Client: The target is large ribosomal subunit protein eL31 from a Candidatus Aenigmatarchaeota archaeon.

Target sequence: MVEANERIYTIPLRKAKKKPGNKRAKAAIKVINEFVERHMKAEIIKLDNPVNEYIWERGAHKIPSKVKVKVTKHENTAKVILFQK

Starting nanobody, numbered sequentially along the chain: QVQLVESGGGSVQAGGSLRLSCAASGYIYSVQGMGWFRQAPGKEREGVAALLTYSDKTYYADSVKGRFTVSLDNAKNTVYLQMNSLKPEDTALYYCAAARITTRYWYEPKFYDYWGQGTQVTVSA

A model of the two together, with the target as the first chain:
Amino acid sequence: MVEANERIYTIPLRKAKKKPGNKRAKAAIKVINEFVERHMKAEIIKLDNPVNEYIWERGAHKIPSKVKVKVTKHENTAKVILFQK
Amino acid sequence: QVQLVESGGGSVQAGGSLRLSCAASGYIYSVQGMGWFRQAPGKEREGVAALLTYSDKTYYADSVKGRFTVSLDNAKNTVYLQMNSLKPEDTALYYCAAARITTRYWYEPKFYDYWGQGTQVTVSA
């Protein structure tokens, strides 16, 4: 029986950090969505609120260098949960 | 919660233009996509245009491609729908919507969590 696919990833955000400061947080969100789509083959991606809060907590220009997440997939939907705070 | 307030609807003659605005407020960090839907009397609500808030990716219904442009002003948290070369068949109640998910099914109302009140667009021959 296939479990709801569950993986833990540490997603590097170095590409987002290279963006102009006011665009870094959105670029981080883009990196996370694209990473999850690619690695989980998901058509629908839900970032849990703590993931969004972690990326945005220091404003648009100050983002973390990486984010550790747990991704659970059921059918074509991946839920992304913060695995570090 | 996210609140959406639409404006810019009205009446125009065929060939005219209108720009719809949708101002978003509240917990907007959760919004991954925004879109425009429309509903004419007796018809189902249909997707018109949408965008991902974190990228340049935009989507359009075939019936509006080349005539309508969706855009986002990040500073104002406002999404726009520029409607050019309007036709009578564009007459409808237009709704702004916001989604907490990223999906390739941008045209499906069920994936949108927040909705505006609608603004009427009427295009006369």

Consultant: All structures and binding changes here come from computational prediction, not laboratory measurement.

Client: The first trial is D56G/F111H. Binder D56 in CDR2 has no lasting contact, while F111 in CDR3 rests against target I44. What happens?

Consultant: Predicted affinity is much lower, and no reliable complex emerges. A polar histidine may cover I44 poorly, or glycine may loosen CDR2. The starting nanobody remains the best design so far.

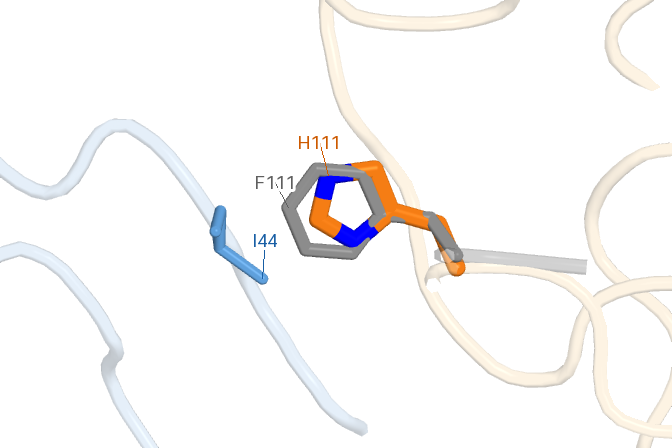
F111H beside target I44, with the old side chain gray, the new one orange and the target's residues blue. These views use one predicted model apiece and draw its polar contacts as dashes; the discussion ignores those that don't recur across predictions.

Client: What about Y27S/Y29F in CDR1? Y27 hydrogen-bonds to target E53, and Y29 leans on target W56.

Consultant: The pair is predicted to diminish binding. F29 still meets W56 and binder Q32 gains target L47, but S27 makes no lasting contact. Serine is probably too short to replace tyrosine's bond to E53.

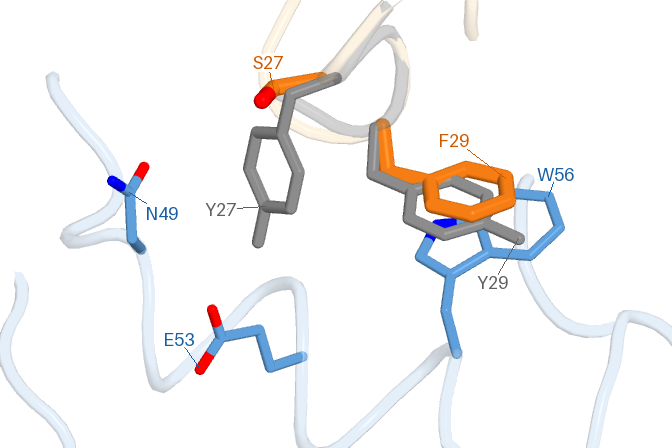
Y29F and Y27S with target N49, E53 and W56.

Client: Next is Y27T/Y54H/F111L. Besides Y27 and F111, this changes Y54 in CDR2, which lies across target I29, K30 and N33.

Consultant: Predicted affinity falls steeply, with no dependable placement of the binder. Three contacting aromatic residues become smaller together, so lost surface is a plausible cause, though no single edit can be blamed.

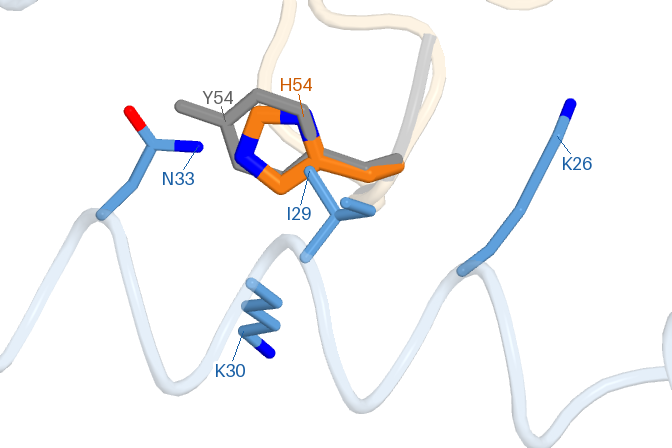
Y54H, overlaid on the earlier design's pose, with target K26, I29, K30 and N33.

Client: And Y27R/Y54D/F111R, placing charges where those same rings meet the target?

Consultant: This is predicted to diminish binding greatly, and the docking is uncertain. Arginine near target E53 and aspartate near target K30 look complementary, but charged groups are probably poor covers for the target's greasy I29 and I44.

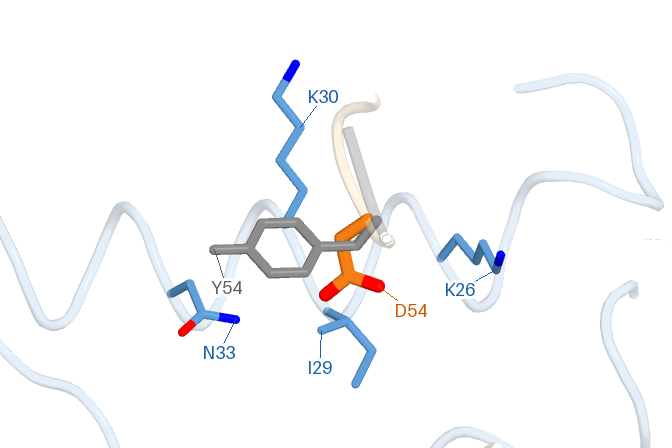
Y54D, overlaid on the earlier design's pose, with target K26, I29, K30 and N33.

Client: How does Y29H/Y105R fare? Y29 touches target W56, and Y105 in CDR3 both lies against and hydrogen-bonds to target E43.

Consultant: It is predicted to boost binding and becomes the best design so far. H29 stays against W56, while R105 forms a salt bridge with E43. Binder T103 gains a hydrogen bond to the E43 backbone, and binder R104 loses its packing there. Pairing opposite charges is a likely benefit, although the histidine may contribute too.

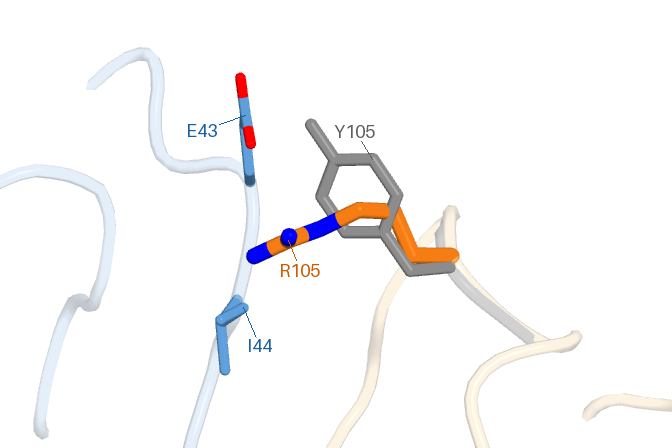
Y105R with target E43 and I44.

Client: On that background comes Y54P/I101M. Y54 now touches target K26 as well as I29, K30 and N33. I101 in CDR3 sits against target I44 and K46.

Consultant: Predicted affinity is far lower. M101 keeps both neighbours, but P54 reaches only I29 and K30. Binder N74, T102 and T103 lose hydrogen bonds, despite a new salt bridge from binder D56 to target K26. Proline's small ring and constrained backbone may unsettle the fit.

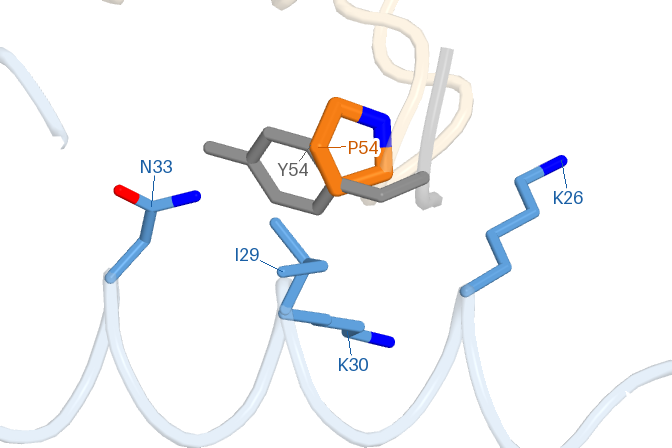
Y54P with target K26, I29, K30 and N33.

Client: What of Y27F/Y54D/I101Y? These residues meet target E53, the helix around target I29, and target I44 and K46, respectively.

Consultant: Together they are predicted to diminish binding severely, leaving no trustworthy pose. Phenylalanine lacks the hydroxyl for E53, aspartate replaces a broad ring, and tyrosine may crowd the target strand. Any of these could matter.

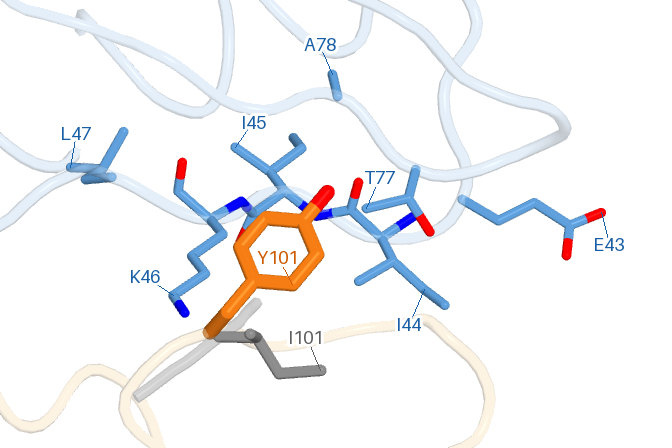
I101Y, overlaid on the earlier design's pose, with the target strand around I44, I45 and K46.

Client: Then Q32Y/L52R/I101A. Q32 in CDR1 hydrogen-bonds to target N33, L52 in CDR2 has no persistent partner, and I101 touches target I44 and K46.

Consultant: Predicted affinity is higher, making this the best design so far. Y32 nestles against target I29 and L47 and hydrogen-bonds to target N52. Binder R52 forms a salt bridge with target E37, while A101 retains only K46.

Nearby contacts shift too. Binder Y27 trades its bond to target E53 for one to N52, which also gains a backbone bond with binder H29. Binder Y54 leaves target K30 and N33 and bonds to target W56. Added hydrophobic cover and a new charge pair probably help, but their shares cannot be separated.

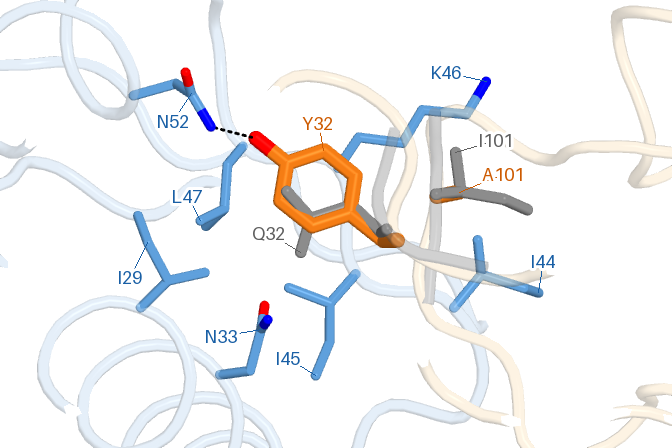
Q32Y and I101A with target I29, N33, I44, K46, L47 and N52.

Client: Now Y27F/R52Y, where Y27 bonds to target N52 and R52 pairs with target E37?

Consultant: That is predicted to diminish binding. F27 only grazes target N52 and E53, and Y52 finds no stable partner. Binder R100 gains a hydrogen bond to target N49, which apparently cannot offset losing both polar links.

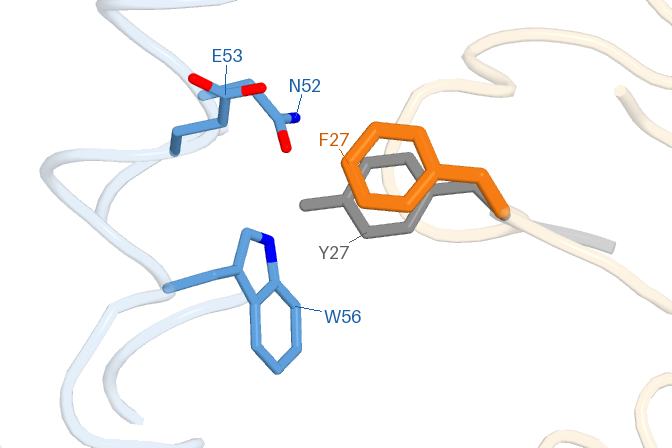
Y27F with target N52, E53 and W56.

Client: Consider Y32S/T102S. Y32 contacts target I29, L47 and N52. T102 in CDR3 hydrogen-bonds to target N33 and pairs backbone to backbone with target I45.

Consultant: Predicted affinity drops. S102 keeps the backbone pairing but not the N33 bond, and S32 loses its hold on the target. Binder Y27 and H29 lose their bonds to target N52, and the bridge to target E37 disappears. The large ring at 32 may help position its neighbours.

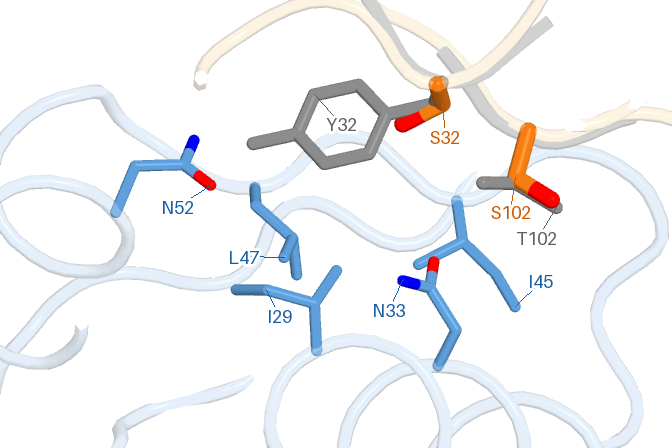
T102S and Y32S with target I29, N33, I45, L47 and N52.

Client: What does H29Y/R100E do? H29 touches target W56 and makes a backbone bond with target N52, while R100 in CDR3 just brushes target N49.

Consultant: It is predicted to diminish binding sharply. Y29 merely skims N52, E100 scarcely reaches target I45, and binder Y54 loses target K26 and W56. Tyrosine at 29 did touch W56 in the starting design, so it may suit the rearranged interface less well. The charge reversal could equally be responsible.

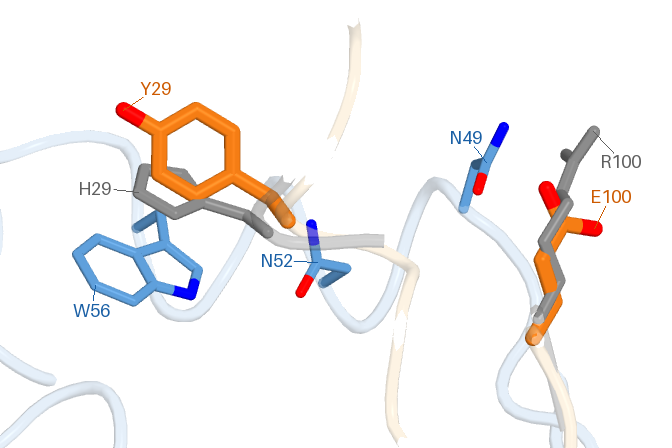
H29Y and R100E with target N49, N52 and W56.

Client: How about S55T/T103G/R104K? S55 in CDR2 touches target K30. In CDR3, T103 and the backbone of R104 each hydrogen-bond to the backbone of target E43.

Consultant: Predicted affinity is substantially lower. T55 and K104 preserve those contacts, but G103 hardly reaches target E43 or I44. Glycine loses a bond and may make the loop too flexible, though the contacts do not fully explain so large a drop.

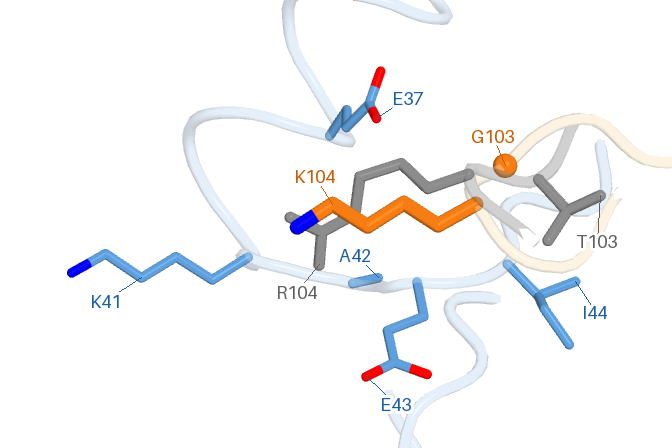
R104K and T103G with target E37 and K41 through I44.

Client: And R52Y/T103N, changing the binder's partners for target E37 and the E43 backbone?

Consultant: The combination is predicted to diminish binding markedly. Y52 has no lasting contact, N103 lies against target I44 instead, and binder R104 loses its backbone bond to E43. Giving up the charge pair while disturbing CDR3 probably weakens two attachment points together.

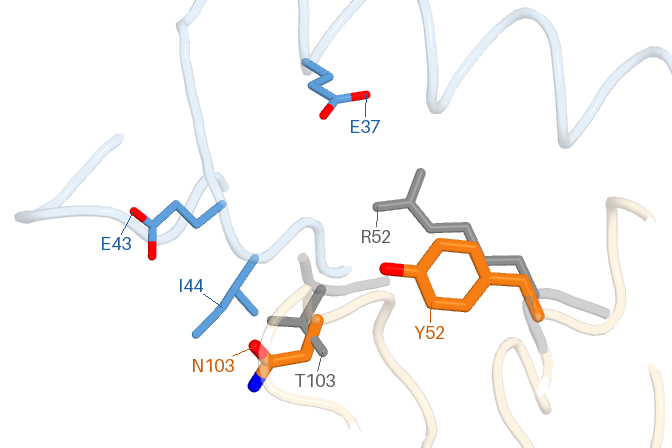
T103N and R52Y with target E37, E43 and I44.

Client: Next comes Y54G/S55D. Y54 spans target K26, I29 and W56, hydrogen-bonding to the tryptophan, and S55 touches target K30.

Consultant: Predicted affinity plunges, and the binder has no convincing position. Aspartate could in principle pair with K30, but glycine removes the whole side chain spanning two target helices, which seems the likelier problem.

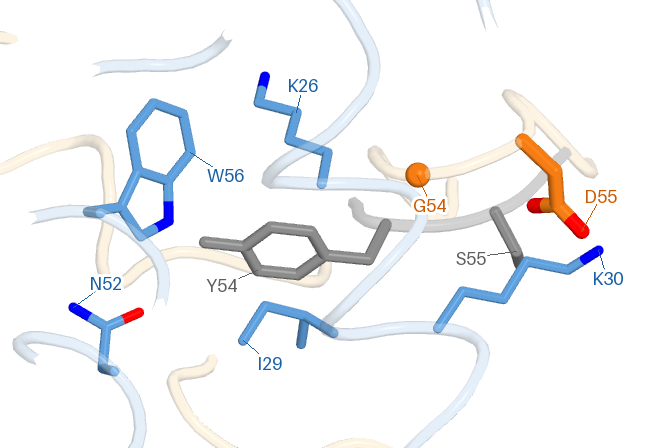
Y54G and S55D with target K26, I29, K30, N52 and W56.

Client: What about Y32F/Y54L? Both tyrosines touch target I29, with Y32 bonding to target N52 and Y54 to target W56.

Consultant: These edits are predicted to diminish binding considerably. F32 still covers target I29 and L47, and L54 meets target K26, I29 and K30, but both hydrogen bonds are gone. Binder R52, T53 and S55 also lose contacts. Hydrophobic bulk alone appears insufficient, perhaps because the hydroxyls help orient the loops.

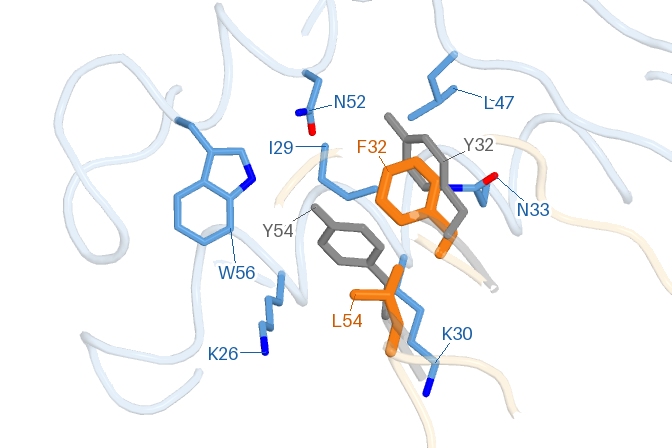
Y54L and Y32F with target K26, I29, K30, L47, N52 and W56.

Client: Then Y54I/R104Q, altering the ring against target K26, I29 and W56 and the residue paired with the backbone of target E43?

Consultant: Predicted affinity is much lower. I54 touches only target I29 and K30, and Q104 bonds to target E37 in place of E43. Binder R52 loses its salt bridge, and binder H29 and T53 lose backbone bonds. Isoleucine probably cannot match tyrosine's reach, though removing the charge at 104 may also cost something.

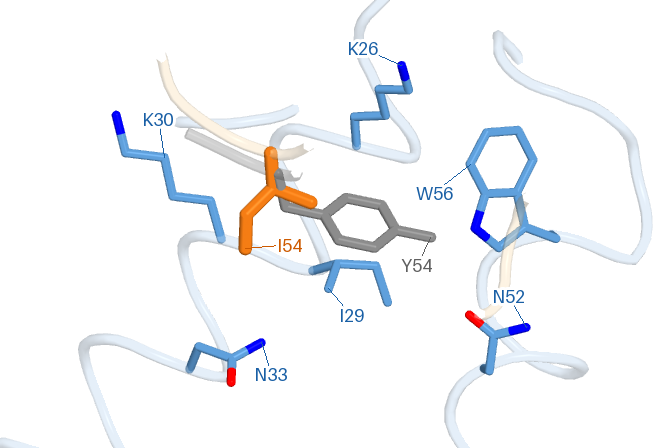
Y54I with target K26, I29, K30, N33, N52 and W56.

Client: What happens with I28T/S30Y in CDR1? I28 has no regular contact, and S30 lightly brushes target N52.

Consultant: The pair is predicted to boost binding, and it becomes the best design so far. T28 still has no partner, but Y30 lies along target N49, N52 and E53 and hydrogen-bonds to E53. Binder Y54 gains a bond to N52 as binder Y27 loses one, and framework N74 settles against target K26. The ring likely covers helix surface that serine could not reach, although an indirect effect of T28 remains possible.

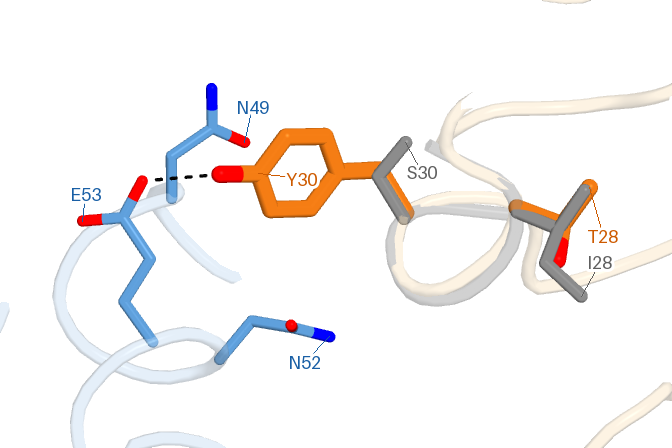
S30Y and I28T with target N49, N52 and E53.

Client: And S55G/T102D? S55 touches target K30, and T102 pairs with the backbone of target I45.

Consultant: Predicted affinity is far lower. G55 loses K30, while D102 keeps the backbone pairing and lies against target N33. Binder Y54 loses its bonds to target N52 and W56, and binder Y30 packs less against target E53. Glycine may loosen the loop holding Y54, or partly burying aspartate may be costly.

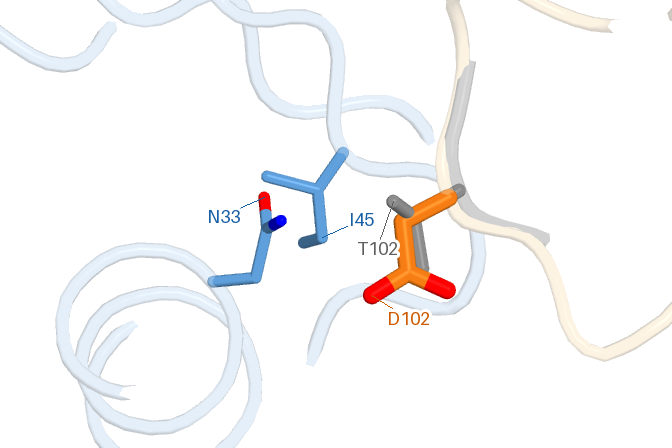
T102D with target N33 and I45.

Client: Which design is best overall?

Consultant: The one carrying I28T/Y29H/S30Y/Q32Y/L52R/I101A/Y105R, with a confidently modelled interface and predicted affinity far above the start.

Its sequence is: QVQLVESGGGSVQAGGSLRLSCAASGYTHYVYGMGWFRQAPGKEREGVAALRTYSDKTYYADSVKGRFTVSLDNAKNTVYLQMNSLKPEDTALYYCAAARATTRRWYEPKFYDYWGQGTQVTVSA

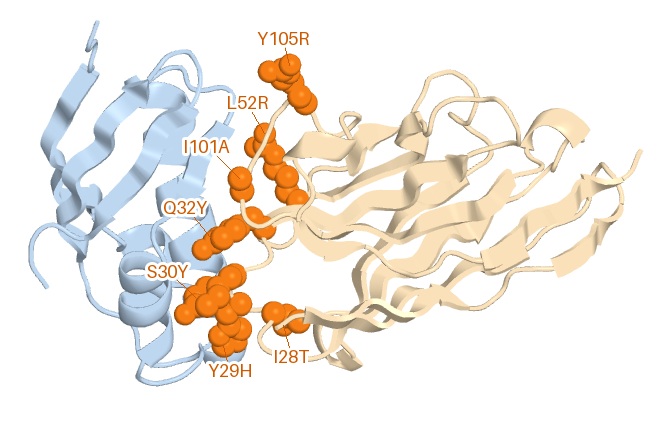
The final complex, with the target pale blue, the binder pale orange and side chains that differ from the start as orange spheres.

Client: So what does this target want from a binder?

Consultant: The predictions favor tyrosines at binder 30, 32 and 54, combining broad rings with hydrogen bonds. Y30 covers target N49, N52 and E53, Y32 covers target I29 and L47, and Y54 spans target K26, I29 and W56. Binder H29 adds contact with W56, and its backbone joins Y32 and Y54 in bonding to target N52. Binder T53, S55 and N74 hold target K26 and K30.

Near the target's acidic E37 and E43, they favor arginine. Binder R52 and R104 both pair with E37 in the final model, although the bridge from R105 to E43 is no longer evident. Along the target strand, they favor backbone bonds from binder T102 to I45 and from R104 to E43, with F111 over I44. A small alanine suffices at 101, and R100 bonds to target N49.

They disfavor replacing Y54, since every variant that does so has much lower predicted affinity. They also argue against shrinking Y32, stripping tyrosine hydroxyls, removing the charge at 52, replacing F111, and putting glycine or acidic residues into the contacting loops. Because every trial combines edits, these preferences are inferences from patterns, with no single edit isolated.